User: What chemical problem does this site on DNA topoisomerase IV from Flavobacteriaceae pose for an antibody Fv?

The target sequence is: MKWKHVLFSIYTLLFLSCVRGPNRECSQYKNGEFIFKTELNGELQESTFRRFGALEIDDYNGKIDSASVKWINDCEYILKSLNPKSISEKKPLHFKILSTTDSSYTFEYGLLNAENRLIGTAVKLK

The starting design is: VH: EVQLVESGGGLVKPGGSLKLSCAASGFTVINYAMSWVRQSPEKRLEWVAEVEKYEDDTYYPDTLTGRFTISRDNAKNTLYLEMTSLRSEDTAMYYCASPGRTSRYWGQGTLVTVSA VL: DIVMTQSPSSLAVSVGEKVTMSCRSSQSLAKLSPDFQLLAWFQQKPGQSPKMLIYWADSRASGVPDRFTGSGSGTDFTLTISSVQAEDLAVYYCKQYYDGYTFGGGTKLEIK

Predicted starting complex, target first:
Amino acid sequence: MKWKHVLFSIYTLLFLSCVRGPNRECSQYKNGEFIFKTELNGELQESTFRRFGALEIDDYNGKIDSASVKWINDCEYILKSLNPKSISEKKPLHFKILSTTDSSYTFEYGLLNAENRLIGTAVKLK
Amino acid sequence: EVQLVESGGGLVKPGGSLKLSCAASGFTVINYAMSWVRQSPEKRLEWVAEVEKYEDDTYYPDTLTGRFTISRDNAKNTLYLEMTSLRSEDTAMYYCASPGRTSRYWGQGTLVTVSA
Amino acid sequence: DIVMTQSPSSLAVSVGEKVTMSCRSSQSLAKLSPDFQLLAWFQQKPGQSPKMLIYWADSRASGVPDRFTGSGSGTDFTLTISSVQAEDLAVYYCKQYYDGYTFGGGTKLEIK
Repeated sequence: MKWKHVLFSIYTLLFLSCVRGPNRECSQYKNGEFIFKTELNGELQESTFRRFGALEIDDYNGKIDSASVKWINDCEYILKSLNPKSISEKKPLHFKILSTTDSSYTFEYGLLNAENRLIGTAVKLK
Repeated sequence: EVQLVESGGGLVKPGGSLKLSCAASGFTVINYAMSWVRQSPEKRLEWVAEVEKYEDDTYYPDTLTGRFTISRDNAKNTLYLEMTSLRSEDTAMYYCASPGRTSRYWGQGTLVTVSA
Repeated sequence: DIVMTQSPSSLAVSVGEKVTMSCRSSQSLAKLSPDFQLLAWFQQKPGQSPKMLIYWADSRASGVPDRFTGSGSGTDFTLTISSVQAEDLAVYYCKQYYDGYTFGGGTKLEIK
């Protein structure tokens, strides 16, 4: 009986250790200027954006867009276009920072409450 | 490497028409807002047309509306500017630019001269 | 239409000197807050097409030397070259992209 309680305690400690996720330092990325680089069909694409307070302005492939930013927690936010030009642009996007470095963050994003998610990386310029 | 090469400039009489081309390489034109910008002999720069990415929405300054038409041929990866009812004040070097609003990349330009 | 006014129209300086040039807009170029200034600077060397130097009023484009600095907000903007080099001989244009596009008339920089 005594050794079973010891085994249970060890199992519980190991299980709690396995629940820990990667370390994320998201607060440094709430504000700043960023560059997003990606490759689409062998073509390098770049976009820049600035986020300050509850606002973000993007230059996405030559399209300037203004958006509101609402942080749900330190690592997740909702982006909503302020001047949508189409039905698709009216829909809020959910962003979740998955990991950070000293100068970049990797995120997933998609329509709010949708299962299909895309992955991106942003490098902080300042 | 991104390259933009304009062609189709030349001498034309007032009231005439001309169609400029901009052949793009190193990127796919449908994925970007694309524009035309002209530079007068006095070195003044003026935006003359823009086409949005994907949706073919076009924009022009009020002073040029109805005379200039921007278009693109995605199969040829080429941007066009069709100019009609040309006037002497349309004499300029015409550049294509991408992305349209920030104008990060420019071609070498093609000269249009409108003279009697 | 937003009118862009540049001054001076021309200036001449020696290599190593500091240069400042001004761009003024007929209305504020701040979009939503002072952190978003929709103003760009371009350099056009003799016989070349324009090249973007600065966007967002104060962000250097990739490959632009540190001696080029953009500053200002609202209606008043400045391009500064901290130590002019011989290759900086050019005409410099500001451009607003807040509503449509308009360029300033340019500032011609000559090297003595």

Advisor: The site is mostly strands, with acidic and basic side chains scattered among hydrophobic ones. A binder has to cover the greasy parts while finding partners for the charges it buries. All structures and effects here are model predictions, untested by experiment.

H: and L: mark the binder's heavy and light chains, and unprefixed residues are the target's. Numbering is sequential along each chain. Each step is compared with the parent, the best design so far.

User: What does H:A33S/H:R101T do?

Advisor: H:Ala33 shares a backbone hydrogen bond with Asn61 and rests on Gly62, while H:Arg101 lies against Ile64. The pair is expected to enhance affinity and becomes the parent. H:Ser33 keeps alanine's contacts, and H:Thr101 hydrogen-bonds to Thr48 and Asp59. Elsewhere, H:Glu52 gains a salt bridge with Lys63, and H:Tyr32 loses its bond to Glu43. Threonine's new bonds may explain the gain, though neither change is isolated.

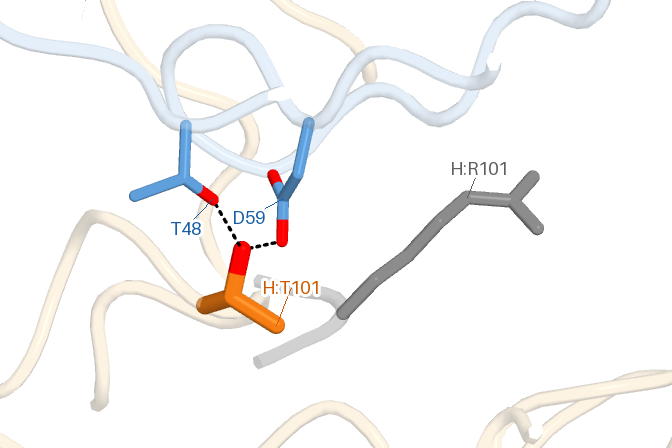
H:R101T beside Thr48 and Asp59, with the old side chain gray, the new one orange and target residues blue. Each close-up shows one of several predicted models, with close polar atoms joined by dashes; some don't hold up in repeat predictions, and the text doesn't count them.

User: What about L:W56M/L:Y97L?

Advisor: L:Trp56 hydrogen-bonds to Thr48 and lies against Arg50 and Ile57; L:Tyr97 touches Ile64. Computed binding goes down sharply, and no reliable pose emerges. Flexible or branched side chains may be poor substitutes for these flat rings, but either change could be responsible.

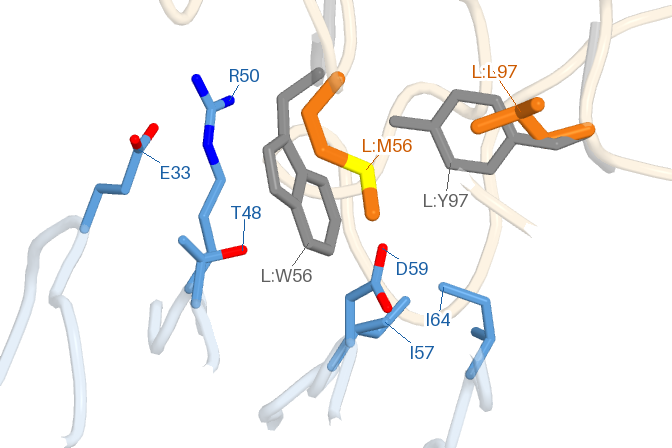
L:W56M/L:Y97L with Thr48, Arg50, Ile57 and Ile64.

User: And H:K53L?

Advisor: H:Lys53, in CDR-H2, rests against Tyr60 and Lys63. The predicted effect is strongly negative on this parent, with no dependable placement of the Fv. The contacts do not explain why, since leucine could in principle pack there too.

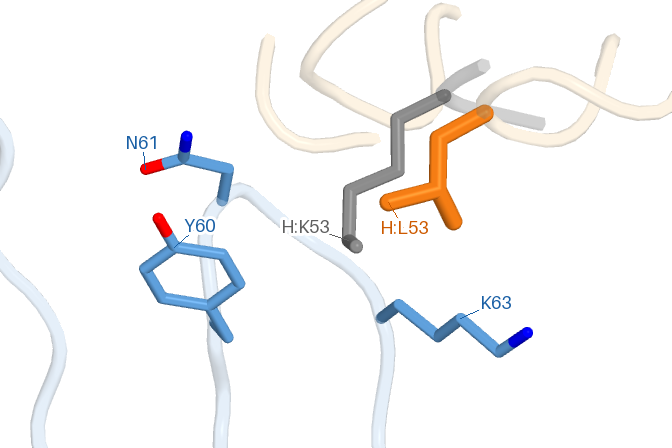
H:K53L near Tyr60, Asn61 and Lys63.

User: How does H:F27R/L:W56F fare?

Advisor: H:Phe27 only grazes Glu43, while L:Trp56 meets Thr48, Arg50 and Ile57. The pair is expected to reduce affinity. The Fv docks differently, with L:Phe56 against Asn116 and Leu118 and H:Arg27 finding no lasting partner. Phenylalanine lacks tryptophan's hydrogen-bond donor, which may matter, though the heavy-chain change clouds the comparison.

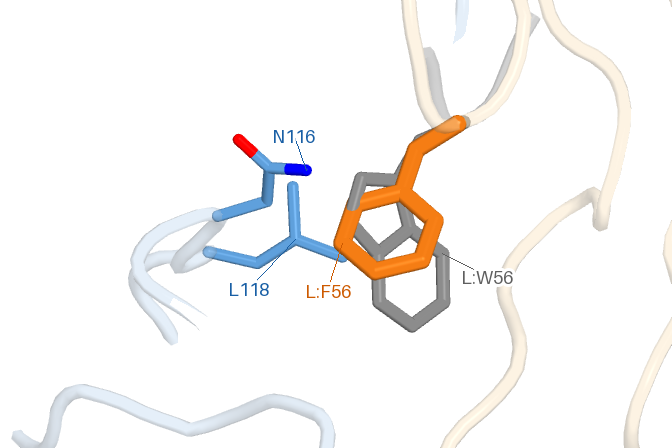
L:W56F with Asn116 and Leu118.

User: What happens with H:E52K/L:D35N?

Advisor: H:Glu52 forms salt bridges with Lys63 and Lys85. L:Asp35 touches Phe52 and bonds to Arg50 through its backbone. Computed binding drops steeply, leaving no trustworthy pose. Placing a lysine beside two target lysines is the likelier cause, but the asparagine may contribute.

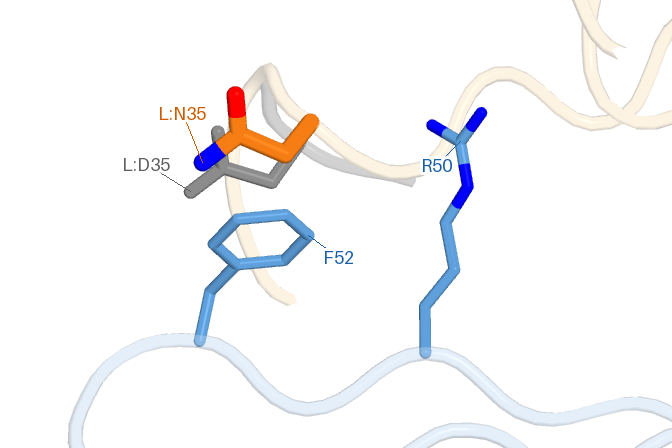
L:D35N beside Arg50 and Phe52.

User: And H:Y32S/H:T102W?

Advisor: H:Tyr32 leans on Asn61, and H:Thr102 on Glu46, Ser47 and Thr48. The predicted effect is strongly negative. H:Ser32 hardly reaches Asn61, H:Trp102 sits against Asp59, and H:Thr101 loses its backbone bond to Asp59. Lost aromatic packing and added bulk in this polar patch could both be costly.

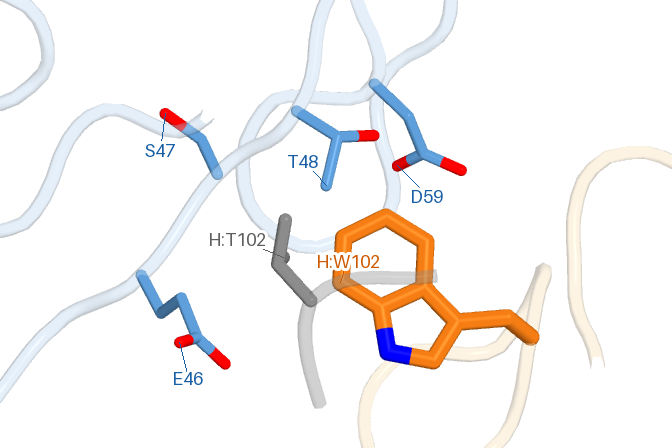
H:T102W with Glu46, Ser47, Thr48 and Asp59.

User: What does L:F36E do?

Advisor: L:Phe36, in CDR-L1, nestles among Arg50, Phe52, Leu55, Glu56 and Ile57. This change is expected to reduce affinity greatly, and the complex has no well-defined pose. Glutamate probably fails to replace the ring's hydrophobic packing, and it would bring a negative charge near Glu56.

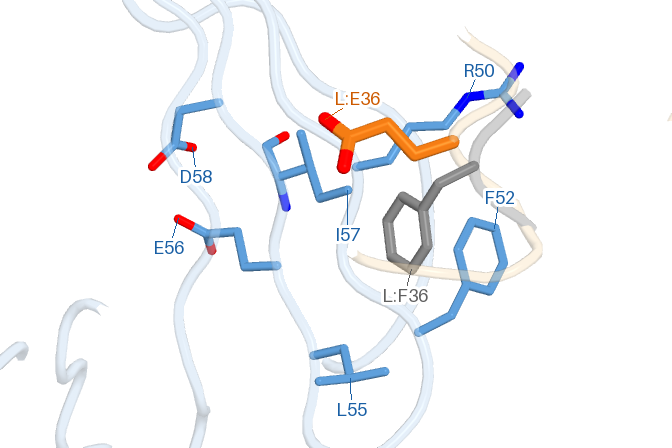
L:F36E among Arg50, Phe52, Leu55, Glu56 and Ile57.

User: How about H:T101R/L:K31F?

Advisor: H:Thr101 hydrogen-bonds to Thr48 and Asp59, and L:Lys31 lies on Ile57. Computed binding goes far down, without a credible pose. Restoring arginine presumably sacrifices threonine's bonds, but its share cannot be separated from that of the phenylalanine.

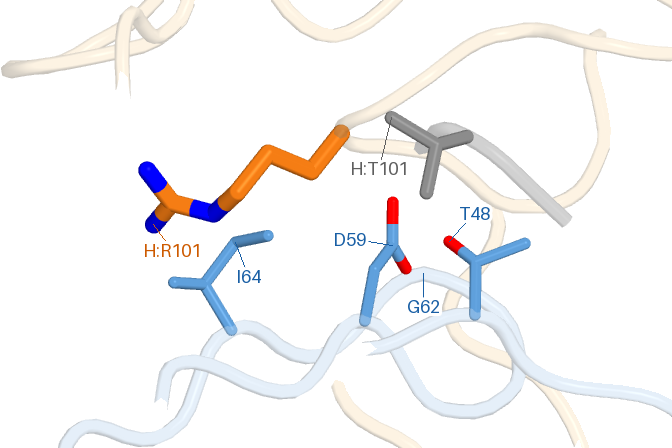
H:T101R near Thr48, Asp59, Gly62 and Ile64.

User: What about H:Y54G?

Advisor: H:Tyr54 has no persistent contact with the target. The predicted effect is positive, and this variant becomes the parent. H:Gly54 makes no steady contact either, but H:Pro99 now meets Asn61, H:Thr101 meets Gly62, and L:Lys31 reaches Ile64. Lost are the H:Glu52 bridge to Lys63, the H:Thr101 backbone bond to Asp59, and L:Tyr97's contact with Ile64. The benefit seems indirect, perhaps because glycine lets CDR-H2 settle differently.

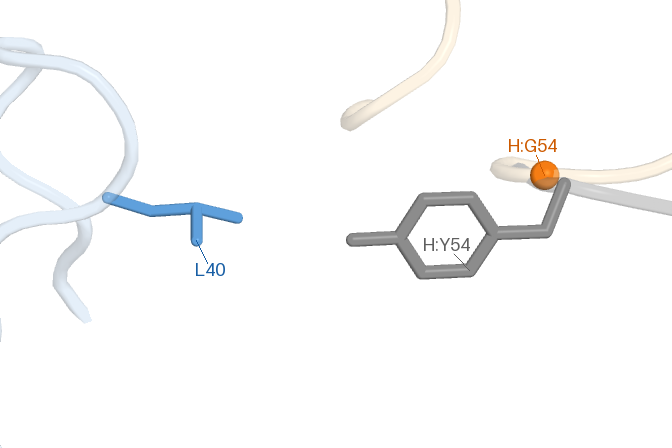
H:Y54G, shown with Leu40.

User: And H:K53R/L:D35E?

Advisor: H:Lys53 now lies along Tyr60, Asn61 and Lys63, while L:Asp35 still meets Arg50 and Phe52. Computed binding is essentially unchanged, so the parent stays. Both replacements keep the charge and contacts of the old residues. The bond to Arg50 uses the binder's backbone, which plausibly makes side-chain length unimportant.

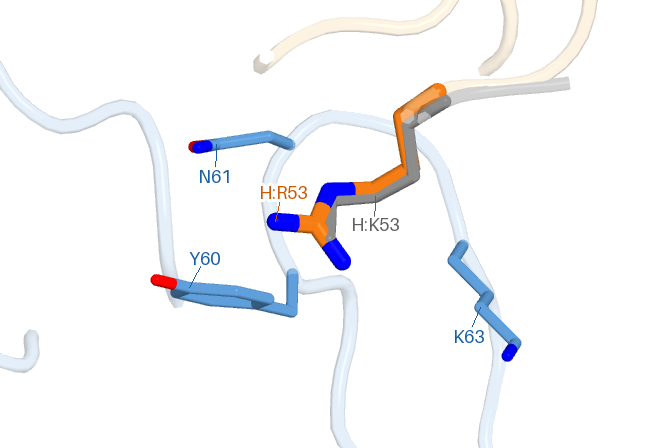
H:K53R beside Tyr60, Asn61 and Lys63.

User: What happens with H:P99D/L:F36S?

Advisor: H:Pro99 touches Asn61, and L:Phe36 fills the patch around Phe52, Leu55 and Ile57. The pair is expected to reduce affinity severely, and no convincing pose remains. Serine would leave that patch uncovered, consistent with the glutamate result, although removing proline may also unsettle CDR-H3.

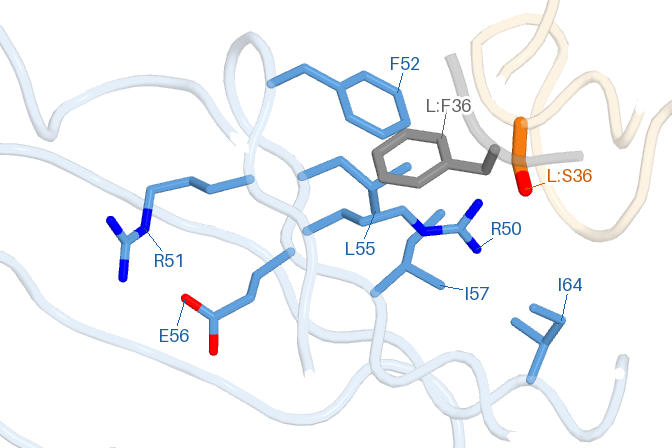
L:F36S with Arg50, Phe52, Leu55, Glu56 and Ile57.

User: What does H:K53P do?

Advisor: It replaces the lysine resting on Tyr60, Asn61 and Lys63. The predicted effect is about neutral, and the change is not kept. H:Pro53 touches only Lys63, suggesting that this parent needs neither a positive charge nor a long side chain here.

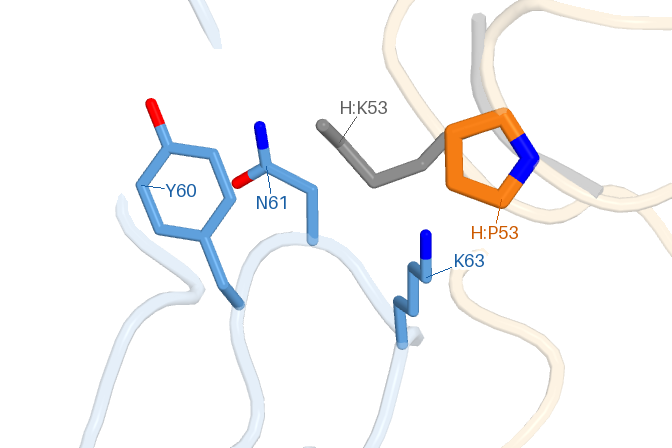
H:K53P near Tyr60, Asn61 and Lys63.

User: How does L:S33R fare?

Advisor: L:Ser33 just brushes Leu55. Computed binding falls markedly. The Fv adopts another pose, where L:Arg33 forms salt bridges with Glu56 and Asp58, approaches the like charge of Arg51, and lies against the target's Phe36, Phe49 and Phe95. Arginine may not fit the original arrangement, and the new bridges apparently do not make up for leaving it.

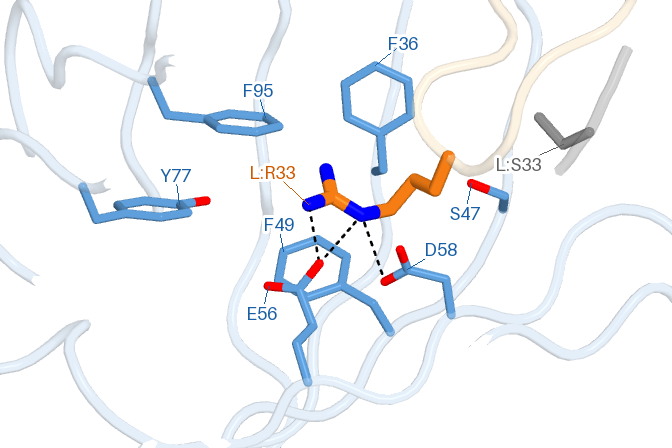
L:S33R with the target's Phe36, Phe49, Glu56, Asp58 and Phe95.

User: And H:K53L/H:T102R?

Advisor: H:Lys53 contacts Tyr60, Asn61 and Lys63, while H:Thr102 now only skims Asp59. The pair is expected to enhance affinity and becomes the parent. H:Leu53 keeps lysine's contacts. H:Arg102 forms a salt bridge with Asp59, hydrogen-bonds to the Glu46 backbone and rests on Thr48. L:Trp56 also gains contact with Glu33, and L:Tyr97 returns to Ile64.

Arginine's fit to this acidic patch is a plausible reason, though it is never tried alone. Leucine by itself fares badly on the earlier parent, so its effect seems to depend on its surroundings.

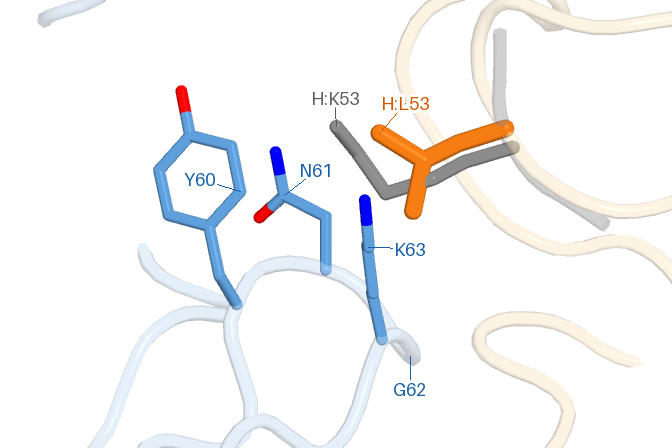
H:K53L beside Tyr60, Asn61, Gly62 and Lys63.

User: What about L:K31E/L:S59N?

Advisor: L:Lys31 spans Ile57 and Ile64, and L:Ser59 hydrogen-bonds to Glu33 and Arg50. The predicted effect is strongly negative. L:Asn59 keeps both bonds, but L:Glu31 reaches only Ile57. L:Trp56 gains a backbone bond to Arg50, yet both it and L:Tyr55 lose their interactions with Glu33, and H:Glu52 loses its bridge to Lys85. Glutamate may cover the isoleucines poorly, or the larger asparagine may disturb its neighbors.

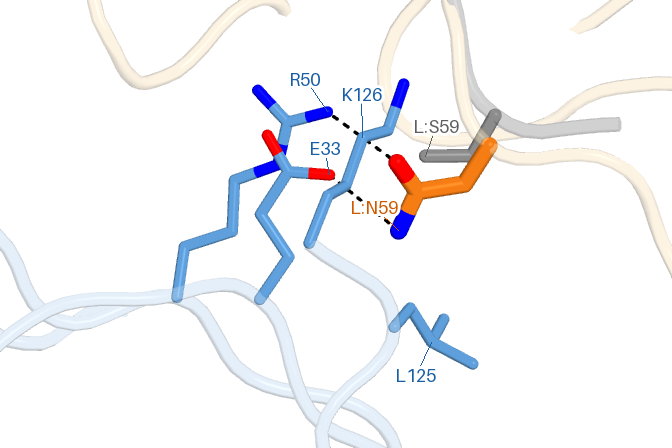
L:S59N with Glu33, Arg50, Leu125 and Lys126.

User: What does H:T101K do?

Advisor: In this parent, H:Thr101 hydrogen-bonds to Asp59 and sits against Gly62 and Ile64. Computed binding goes down. H:Lys101 scarcely touches those last two and makes no bond to Asp59. Despite some new contacts elsewhere, H:Arg102 and L:Trp56 lose interactions with Thr48, and L:Lys31 leaves Ile64. The spot probably suits a compact side chain.

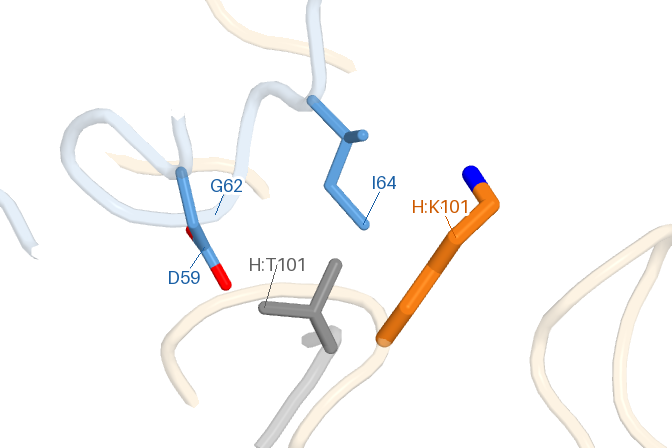
H:T101K near Asp59, Gly62 and Ile64.

User: And H:T101R alone?

Advisor: It replaces the same threonine, with its contacts to Asp59, Gly62 and Ile64. This is expected to reduce affinity. H:Arg101 has no bond to Asp59 and only grazes Gly62 and Ile64; L:Lys31 slips off Ile64, though L:Leu32 reaches Leu82. With arginine isolated, the result supports the idea that a short hydrogen-bonding residue fits here better than a long cation, even beside an aspartate.

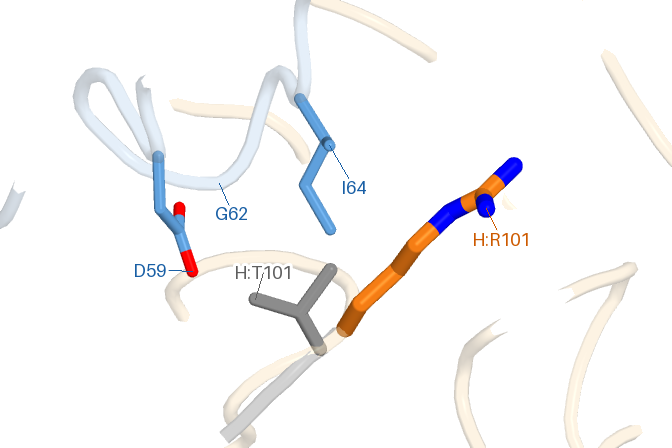
H:T101R near Asp59, Gly62 and Ile64.

User: Which design comes out best overall?

Advisor: The one carrying H:A33S/H:K53L/H:Y54G/H:R101T/H:T102R, with its light chain unchanged. Its predicted binding is far better than the starting design's, and its interface is modelled with confidence.

Its sequence is: VH: EVQLVESGGGLVKPGGSLKLSCAASGFTVINYSMSWVRQSPEKRLEWVAEVELGEDDTYYPDTLTGRFTISRDNAKNTLYLEMTSLRSEDTAMYYCASPGTRSRYWGQGTLVTVSA VL: DIVMTQSPSSLAVSVGEKVTMSCRSSQSLAKLSPDFQLLAWFQQKPGQSPKMLIYWADSRASGVPDRFTGSGSGTDFTLTISSVQAEDLAVYYCKQYYDGYTFGGGTKLEIK

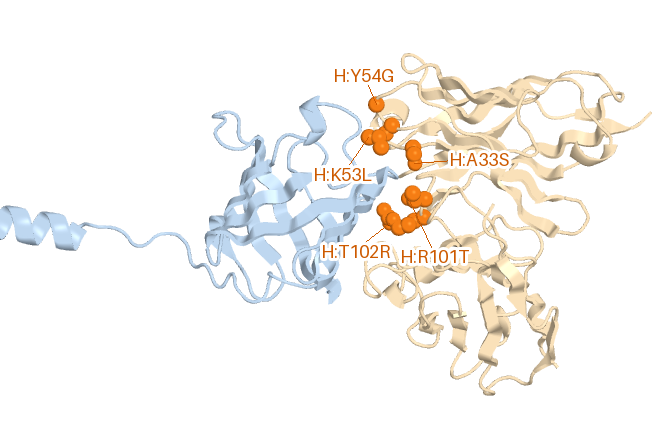
The final complex, with the target pale blue, the binder pale orange and side chains that differ from the start as orange spheres.

User: So what does this target want from a binder?

Advisor: On the light chain, the predictions favor aromatic cover: L:Phe36 over Arg50, Phe52, Leu55 and Ile57, and L:Trp56 across Thr48, Arg50 and Ile57, although tryptophan is only replaced in paired changes. Around them, L:Lys31 and L:Tyr97 cover Ile64, L:Asp58 pairs with Arg50 and Lys126, and L:Tyr55 and L:Ser59 hydrogen-bond to Glu33.

On the heavy chain, they favor compact, polar H:Thr101 at Asp59, with H:Arg102 beside it supplying the salt bridge. H:Asn31 and H:Ser33 hold Asn61 through backbone bonds, and acidic H:Glu52 faces Lys85. Glycine is preferred to tyrosine at H:54, away from any steady contact, while what H:53 tolerates depends on context.

The predictions argue against an acid or a small polar residue at L:36, a long cation at H:101 and arginine at L:33. On the weaker evidence of paired changes, they also discourage reversing the charge at H:52 or L:31, or shrinking the aromatics at H:32, L:56 and L:97.